A lone aspartate sits in a loop beside the helices of this binding site, on a MarR family winged helix-turn-helix transcriptional regulator from Beijerinckiaceae. Our binder is an antibody Fv.

Target: MTRNKQEAVRGDAAPRQRPKQPLFVPPVTISNETFWVDGRDDWLRETLYLMVLCLNQLHTFREAFGRAMDLTSPQFAVLMGTAYTQGVEGVSIGTLATHVHLAPTHVTTEVGRLIRLGLLQKRPNNEDRRSVLVRLSPQGEKAIRAVVPLVRSVNDQLFDSVTRDELQSILQFFRRFATNSEIALTRINSTKRPAKRRSAKTPD

Starting design: VH: EVQLVQSGAEVKKPGASVKVSCKASGYTSIVYWIYWVRQAPGQGLEWIGEILILDGKTNFNEKFKSRATLTVDTSTSTAYLELSSLRSEDTAVYYCARILPIFYWGQGTLVTVSS VL: DIQMTQSPSSLSASVGDRVTITCKASQNIDDDLAWFQQKPGKAPKGLIRSASNLLSGVPSRFSGSGSGTDFTLTISSLQPEDFATYYCQQLSTDSSTFGQGTKVEIK

The predicted pose of the binder on its target:
């Protein structure tokens, strides 16, 4: 906010009826003082806003990669996840769902769609007959090889000038943040009391 | 609607080359392969090779690798097959196709090689 | 290099007949096989993907079975529009091979 023209615009302008209000200084939003500078946590708040921006950008890239292959974003995520977790024998739905961070039922639906598209195939699970393994078909493998140069070109730009040490620190940060966010969500949910129940019920 | 439209029929002499075009329309994806397949009169289908529209990467049937050239013009979404050192047995209908995610075939291009 | 051998090379059948066409791969191709129909003067049309998956818009009288090396296309009750040549195709990561075709003619 600039104050270039404070009350200097008019030669005989009426005086202000009251003094300017002091600048609002927002309270800190974290107790750990190592994150404060001069009693402010602007650094933390900027970090949080940048994380939201980056999350939105990552979603945008996944949608773009999907469109390049005539796939939806979840289909692209499941296809890539299969490519990088299948190993020699294939990957279970449960393991795949954990890797791509989608509900197992959602992953089952997308796997079915990718099988109908000819990109994935099922295999028997010799170690657990109650489940099936999923792997790339030859056409799925071909599709992955085709899209990877596009993915690489985007990642090369995104990680330009990022050092190995920075990336390793970011990885450790996100592992901790993911764990802490689960705990924090539990705390938020525990501040909500069970249904606004009354202390006495109406008789039948 | 996805369509593959090929160039018109060609008549060539032995030893010449031919270039067949395959223009894709009706979709926005760029990560797909165009297959080239030929069919001699009264004969079956024979795979020649394939090209990735995104960057021009190719795979070939070894039978054709020394004589076939596959290219792509990404600005027009057009793939090209060029077959050199033509012989009479190269007389065939040449098809382009997109196999994934669903099967689309061009209308075919008759190439006749005669003296 | 994978070779695909179709049999028979031709057959004659009447409307209503059950028709069976086989395709044999020279090595294990799992279920990576497609079936196509081609009428004279026209481009091939897809019928089946992944050995047994019927494509959208294909009549239910068409079915495919098999895995590994031995595959079958079956037409349960032949219709007049089914007189055509049928091809199998294997699809690998960097190559493809067709069977030599099976011509189905009206008796």
């Amino acid at each position: 906010m600039t104050r270039n023209k404070q009350e200097a615009v008019r030669g005989d302008a009426a005086p202000r009826q009251r003094p300017k209000q002091p600048l609002f200084v927002p309270p800190v939003t974290i107790s750990n003082e190592t994150f404060w500078v001069d009693g402010r946590d602007d650094w933390l708040r900027e970090t949080l806003y940048l994380m939201v921006l980056c999350l939105n950008q990552l979603h945008t890239f996944r949608e773009a990669f999907g469109r390049a292959m005539d796939l939806t974003s979840p289909q692209f995520a499941v296809l890539m996840g299969t490519a990088y977790t299948q190993g020699v024998e294939g990957v279970s739905i449960g393991t795949l769902a954990t890797h791509v961070h989608l509900a197992p039922t959602h992953v089952t639906t997308e796997v079915g769609r990718l099988i109908r598209l000819g990109l994935l195939q099922k295999r028997p699970n010799n170690e657990d007959r109650r489940s099936v393994l999923v792997r790339l078909s030859p056409q799925g493998e071909k599709a992955i090889r085709a899209v990877v140069p596009l993915v690489r070109s985007v990642n090369d730009q995104l990680f330009d000038s990022v050092t190995r040490d920075e990336l390793q620190s970011i990885l450790q940060f996100f592992r901790r943040f993911a764990t802490n966010s689960e705990i924090a969500l539990t705390r938020i949910n525990s501040t909500k009391r069970p249904a606004k129940r009354r202390s006495a019920k109406t008789p039948d | 609607e996805v369509q593959l439209v090929q160039s018109g029929a060609e008549v060539k002499k032995p030893g010449a080359s031919v270039k067949v075009s395959c223009k894709a329309s009706g979709y926005t994806s760029i990560v797909y392969w165009i297959y080239w397949v030929r069919q001699a009169p009264g004969q079956g289908l024979e795979w020649i090779g394939e090209i990735l529209i995104l960057d021009g990467k190719t795979n070939f049937n070894e039978k054709f690798k020394s004589r076939a050239t596959l290219t792509v013009d990404t600005s027009t979404s057009t793939a090209y097959l060029e077959l050199s050192s033509l012989r009479s047995e190269d007389t065939a209908v040449y098809y382009c196709a997109r196999i994934l995610p669903i099967f689309y075939w061009g209308q075919g291009t008759l190439v006749t090689v005669s003296s | 290099d994978i070779q695909m051998t179709q049999s028979p090379s031709s057959l004659s059948a009447s409307v209503g007949d059950r028709v069976t066409i086989t395709c044999k791969a020279s090595q294990n191709i799992d279920d990576d096989l497609a079936w196509f129909q081609q009428k004279p003067g026209k481009a091939p049309k897809g019928l089946i993907r992944s050995a047994s998956n019927l494509l959208s818009g294909v009549p239910s009288r068409f079915s495919g079975s098999g895995s590994g090396t031995d595959f079958t296309l079956t037409i349960s009750s032949l219709q007049p529009e089914d007189f055509a040549t049928y091809y199998c195709q294997q699809l690998s990561t960097d190559s493809s091979t067709f069977g030599q075709g099976t011509k189905v003619e009206i008796k």

Every structure and binding change here is computed, and none is confirmed by measurement. H: and L: mark the binder's heavy and light chains, target residues have no prefix, and numbering is sequential along each chain.

## Mutant 1

H:Trp33 rests against Lys142, while H:Ile102 has no lasting contact. Does H:p.Trp33Tyr/H:p.Ile102Arg weaken binding?

Prediction: No, it strengthens it, and both replacements stay. Tyrosine still meets Lys142, which gains a salt bridge to L:Asp94, while H:Tyr35 loses its hydrogen bond to Gln139. Arginine finds no steady partner, and we cannot apportion the credit.

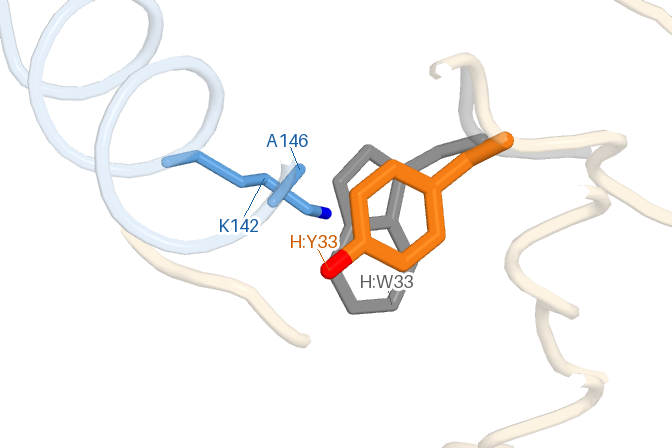
H:p.Trp33Tyr beside Lys142 and Ala146, with the old side chain gray, the new one orange and target residues blue. Dashes in these pictures mark polar contacts in a single prediction; the description keeps to bonds found in a majority of the models.

## Mutant 2

H:Tyr33 meets Lys142, and H:Ile99 grazes Gln139. Should we worry about H:p.Tyr33Phe/H:p.Ile99Leu?

Prediction: No, it seems to leave binding alone, and is not kept. Phenylalanine touches Lys142 and Ala146, and leucine makes no stable contact. The tyrosine hydroxyl looks dispensable.

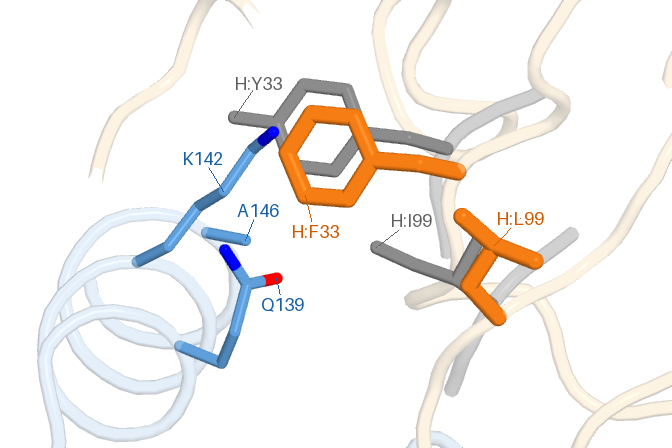
H:p.Tyr33Phe/H:p.Ile99Leu near Gln139, Lys142 and Ala146.

## Mutant 3

H:Pro101 lies against Asp70; L:Leu91 touches Gln139, with a backbone hydrogen bond. What does H:p.Pro101Ile/L:p.Leu91Thr do to binding strength?

Prediction: It increases, and both replacements carry forward. Isoleucine reaches Met69 and Leu119, while threonine preserves the Gln139 contacts. H:Leu100 trades Leu119 for Ala143, and H:Arg102 hydrogen-bonds to the Asp70 backbone. Better hydrophobic packing plausibly contributes.

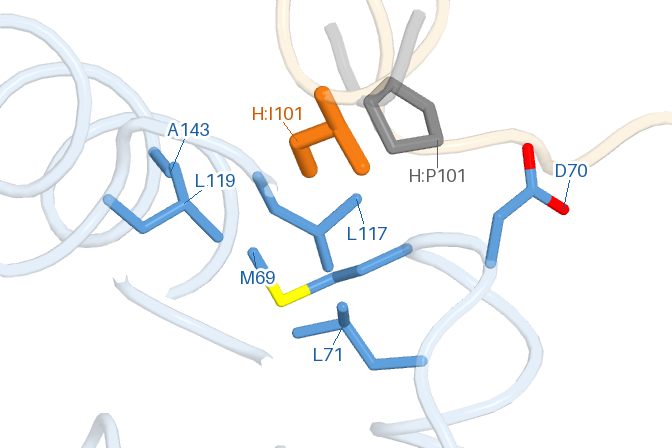
H:p.Pro101Ile among Met69, Asp70, Leu117 and Leu119.

## Mutant 4

H:Leu100 contacts Gln139 and Ala143, and H:Ile101 contacts Met69 and Leu119. Should H:p.Leu100Ile/H:p.Ile101Pro be avoided?

Prediction: Yes, binding drops, so we discard it. H:Ile100 meets Gly118, Leu119 and Gln139, while proline sits against Asp70 and Leu117. The lost Met69 and Ala143 packing may outweigh a new salt bridge from H:Arg102 to Asp70.

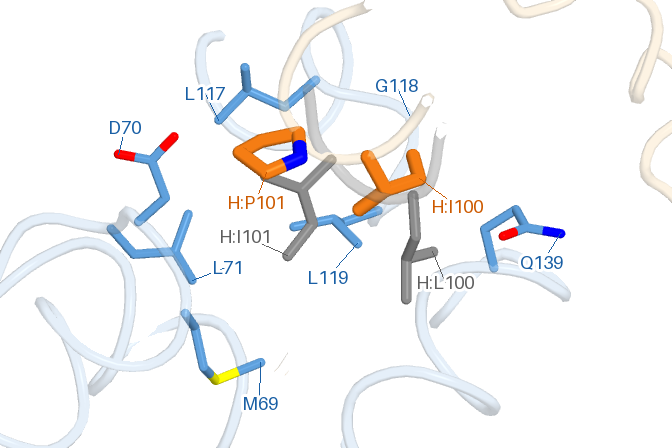
H:p.Leu100Ile/H:p.Ile101Pro near Met69, Asp70, Leu119 and Gln139.

## Mutant 5

H:Leu54 only brushes Ala146 and Leu150. Is H:p.Leu54Tyr an upgrade over the best design so far?

Prediction: Yes, it is an upgrade, and it stays. Tyrosine lies against Pro149 and Leu150, its broad ring probably covering nonpolar surface that leucine scarcely reaches. Elsewhere, H:Ile30 gains packing against Ala68, and H:Val31 leaves Met69.

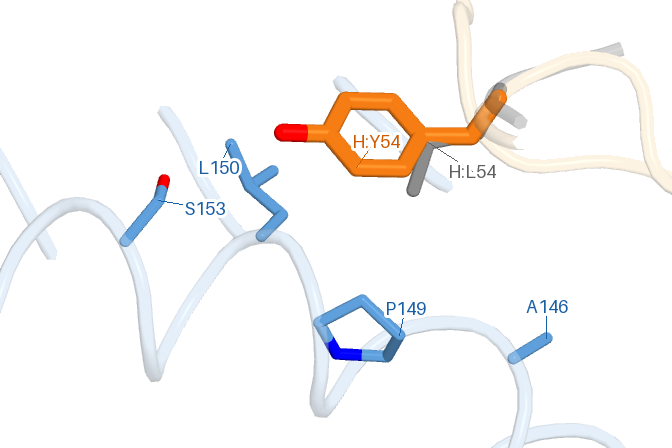
H:p.Leu54Tyr beside Ala146, Pro149 and Leu150.

## Mutant 6

L:Asp32 hydrogen-bonds to Gln121 and touches Pro138, which L:Ser92 grazes. Does L:p.Asp32Asn/L:p.Ser92Tyr weaken binding?

Prediction: No, binding looks unaffected, and neither replacement is kept. Both new residues contact Pro138, but asparagine lacks the Gln121 bond. A small gain and loss may cancel, or neither may matter.

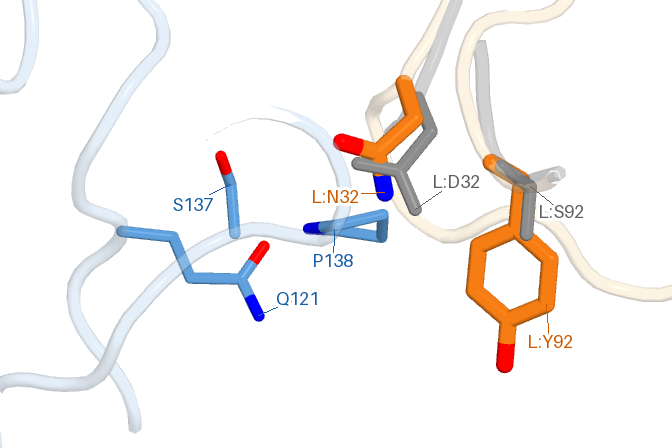
L:p.Asp32Asn/L:p.Ser92Tyr near Gln121 and Pro138.

## Mutant 7

H:Ser29 touches Ala68 and hydrogen-bonds to Asp70, the salt-bridge partner of H:Arg98. Should we fear for binding with H:p.Ser29Asp/H:p.Arg98Lys?

Prediction: Yes, binding is expected to worsen, and the pair is dropped. Aspartate meets Ala68, Met69 and Asp70, while lysine loses the bridge. H:Arg102 forms one instead, but neighboring negative charges, the loss of H:Arg98, or both may cost more.

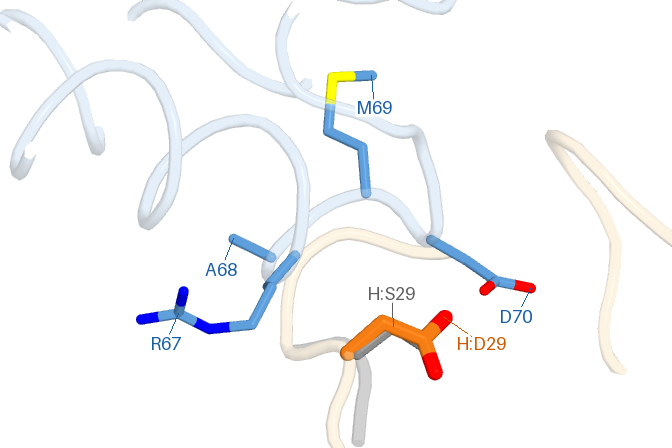
H:p.Ser29Asp beside Ala68, Met69 and Asp70.

## Mutant 8

H:Lys57 has no regular partner; L:Asp32 engages Gln121 and Pro138. How does H:p.Lys57Asp/L:p.Asp32Asn affect binding strength?

Prediction: It is unaffected, so the design stays unchanged. Asparagine keeps both contacts here. The charge reversal is probably tolerated because H:Asp57 also stays clear of the target.

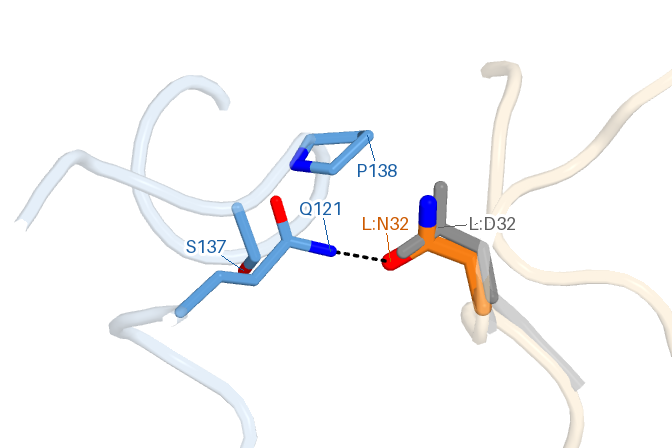
L:p.Asp32Asn near Gln121 and Pro138.

## Mutant 9

H:Tyr54 covers Pro149 and Leu150, and H:Arg102 bonds to the Asp70 backbone. Should H:p.Tyr54Val/H:p.Arg102Ile be avoided?

Prediction: Yes, binding drops sharply, and we discard it. Valine merely skims Ala146, while isoleucine touches Asp70 without a hydrogen bond. Both losses may contribute, since valine lacks the ring's reach and isoleucine has no side-chain donor.

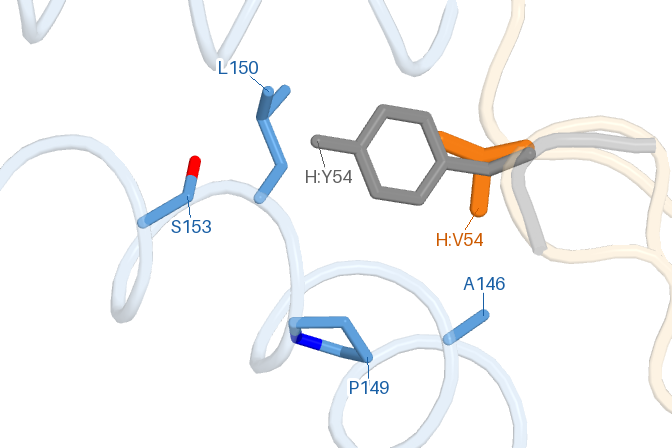
H:p.Tyr54Val beside Ala146, Pro149 and Leu150.

## Mutant 10

H:Leu100 nestles against Gln139, Lys142 and Ala143. Is H:p.Leu100Ile an upgrade?

Prediction: No, it is a sideways move, and is not kept. Isoleucine retains Gln139 and Lys142, and H:Ile101 gains Leu71. This tolerance points to proline as the likelier problem in mutant 4.

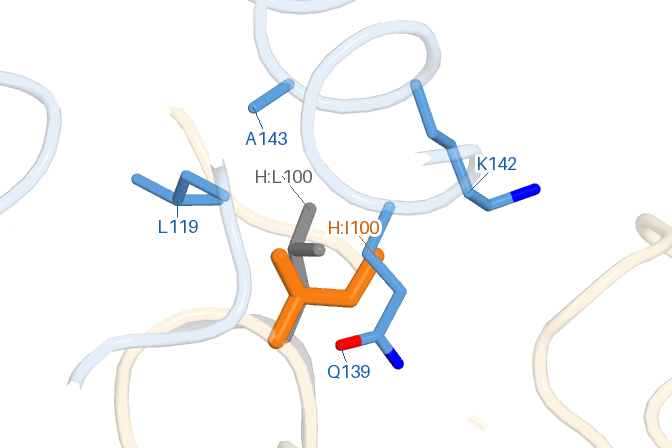
H:p.Leu100Ile near Gln139, Lys142 and Ala143.

## Mutant 11

L:Asp32 still bonds to Gln121 and touches Pro138. Does L:p.Asp32Asn alone weaken binding?

Prediction: No, binding looks unaffected, and aspartate stays. The similarly sized amide preserves both contacts, suggesting that the charge is unnecessary.

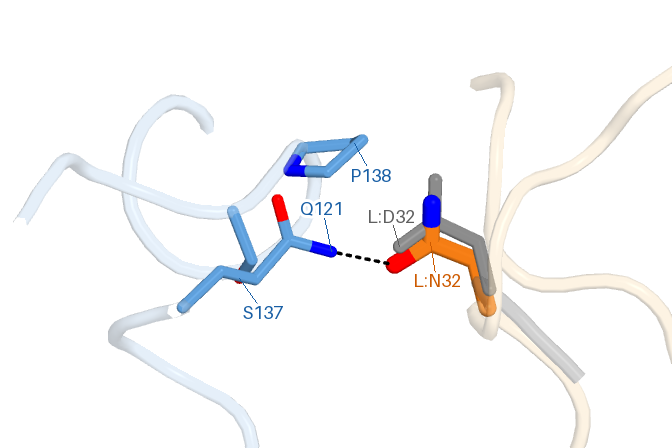
L:p.Asp32Asn beside Gln121, Ser137 and Pro138.

## Mutant 12

H:Leu100 contacts Gln139, Lys142 and Ala143; L:Asp32 contacts Gln121 and Pro138. Is H:p.Leu100Thr/L:p.Asp32Ile cause for worry?

Prediction: Yes, binding should worsen greatly, and the pair is dropped. Threonine only brushes Leu117 and Gln139; isoleucine meets Pro138 and Gln139 but loses the Gln121 bond. Contacts elsewhere with Ala146, Met69 and Ile115 also go. The smaller, polar threonine may loosen the central packing, though isoleucine could share the blame.

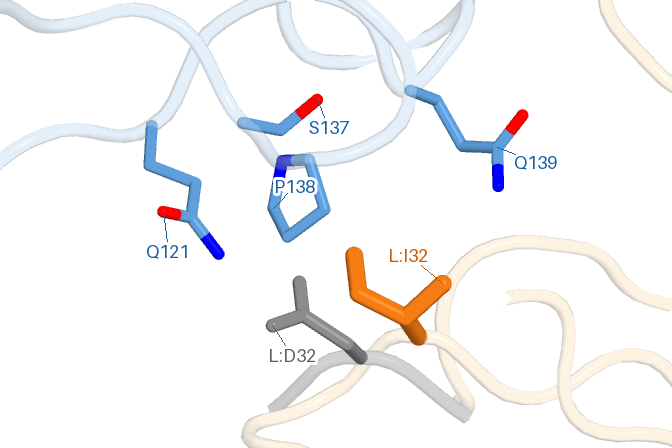
L:p.Asp32Ile near Gln121, Pro138 and Gln139.

## Mutant 13

H:Tyr27 makes no lasting contact, and L:Ser92 hardly reaches Pro138. What is the impact of H:p.Tyr27Trp/L:p.Ser92Val?

Prediction: Binding strength increases, and both replacements stay. Valine fits against Pro138, Gln139 and Lys142, while L:Asp30 takes over the Gln121 bond from L:Asp32. The added packing is a plausible cause; tryptophan has no steady contact but could act indirectly.

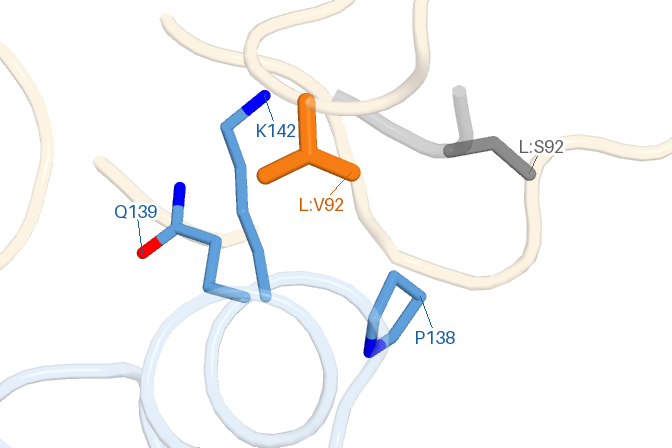
L:p.Ser92Val beside Pro138, Gln139 and Lys142, with the old binder laid onto the new pose.

## Mutant 14

H:Ile99 lacks a stable contact, and L:Asp31 hydrogen-bonds to Gln121. Should H:p.Ile99Leu/L:p.Asp31Asn be avoided?

Prediction: Not necessarily; it is neutral, though not kept. Leucine grazes Gln139, and asparagine skims Gln121, Ser137 and Pro138. The lost bond may matter little because L:Asp30 still holds Gln121.

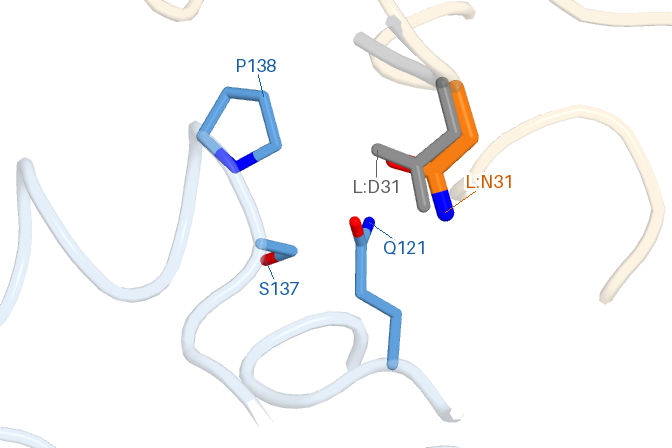
L:p.Asp31Asn near Gln121, Ser137 and Pro138.

## Mutant 15

H:Asp55 brushes Pro149, and H:Ile101 rests on Met69 and Leu119. Is H:p.Asp55Asn/H:p.Ile101Pro an upgrade over the best design so far?

Prediction: No, it is a downgrade, and we discard it. Asparagine still brushes Pro149, but proline trades both hydrophobic partners for Asp70, and H:Leu100 loses Lys142 and Ala143. Proline again seems responsible, perhaps through its short reach and constrained backbone.

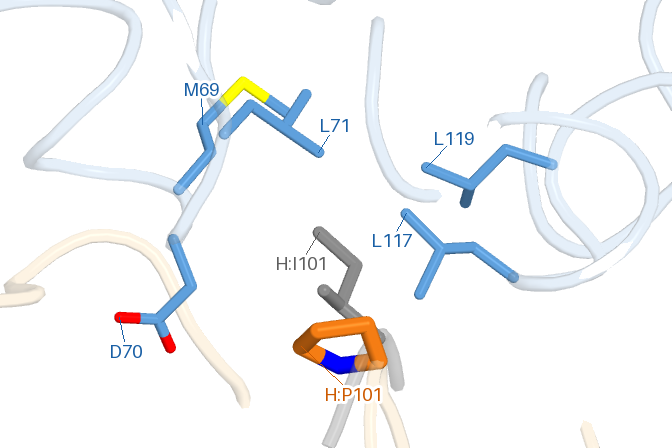
H:p.Ile101Pro among Met69, Asp70 and Leu119.

## Mutant 16

H:Ser29 hydrogen-bonds to Asp70; L:Asp30 bonds to Gln121 and touches Pro138. Does H:p.Ser29Glu/L:p.Asp30Thr weaken binding?

Prediction: Yes, it does, and neither replacement stays. Glutamate meets Ala68, Met69 and the like-charged Asp70, whose salt bridge shifts from H:Arg98 to H:Arg102. Threonine keeps Gln121 but loses Pro138. Repulsion would fit mutant 7 too, although neither mutant isolates it.

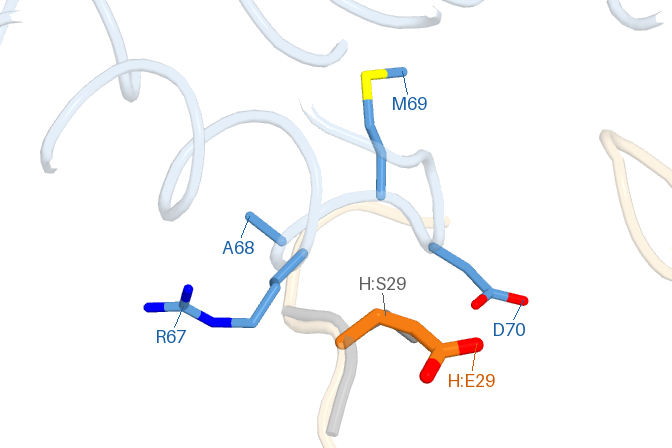
H:p.Ser29Glu beside Ala68, Met69 and Asp70.

## Mutant 17

L:Val92 contacts Pro138, Gln139 and Lys142. Should L:p.Val92Tyr worry us?

Prediction: Yes, binding is expected to worsen, so valine stays. Tyrosine touches only Pro138, and L:Asp30 loses Gln121 and Pro138. New salt bridges from L:Asp94 to Lys142 and Arg145 do not compensate, suggesting that a compact side chain fits this spot better.

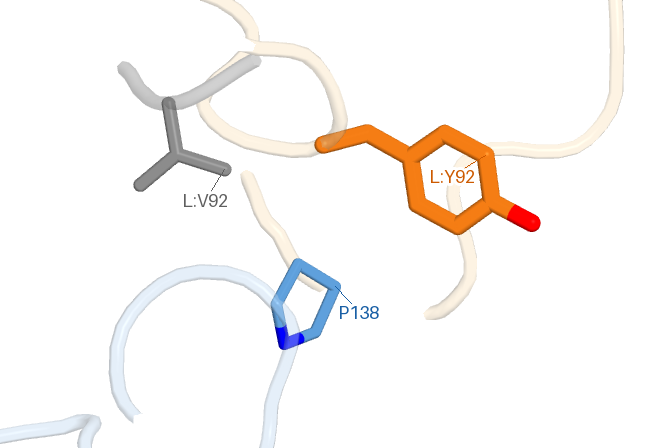
L:p.Val92Tyr beside Pro138, with the old binder laid onto the new pose.

## What does this target want?

Mutant 13 is the best design overall, predicted to bind far better than the start. It carries H:p.Tyr27Trp/H:p.Trp33Tyr/H:p.Leu54Tyr/H:p.Pro101Ile/H:p.Ile102Arg and L:p.Leu91Thr/L:p.Ser92Val.

Final design: VH: EVQLVQSGAEVKKPGASVKVSCKASGWTSIVYYIYWVRQAPGQGLEWIGEILIYDGKTNFNEKFKSRATLTVDTSTSTAYLELSSLRSEDTAVYYCARILIRFYWGQGTLVTVSS VL: DIQMTQSPSSLSASVGDRVTITCKASQNIDDDLAWFQQKPGKAPKGLIRSASNLLSGVPSRFSGSGSGTDFTLTISSLQPEDFATYYCQQTVTDSSTFGQGTKVEIK

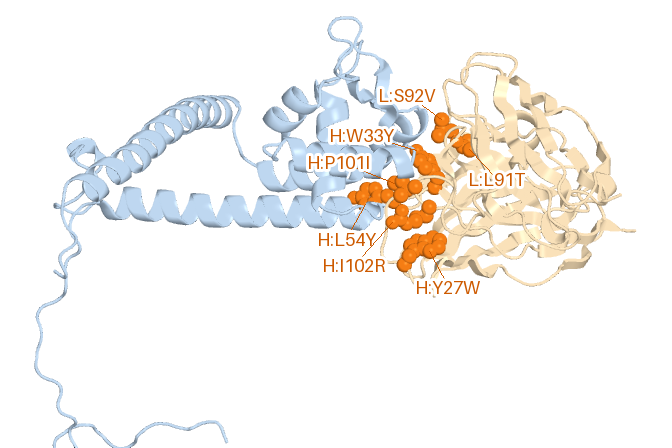
The final complex, target pale blue and binder pale orange, with side chains that differ from the start as orange spheres.

The predictions favor side chains shaped to each patch: an aromatic H:Tyr54 over Pro149 and Leu150, an aliphatic H:Ile101 against Met69 and Leu119, leucine or isoleucine at H:100 beside Gln139, and a compact L:Val92 against Pro138, Gln139 and Lys142. Around Asp70, they favor hydrogen-bond donors and positive charge, supplied by H:Ser29, H:Arg98 and H:Arg102. Lys142 keeps a ring at H:33 beside it, while its salt bridge to H:Glu50 and the backbone bonds from H:Ile30 and H:Val31 to Ala68 persist untested. Near Gln121, either aspartate or asparagine serves at L:31 or L:32.

The predictions disfavor tyrosine in place of L:Val92. With less certainty, because these replacements come in pairs, they also argue against proline at H:101, acids at H:29, small side chains at H:54 or H:100, and isoleucine at L:32 or H:102.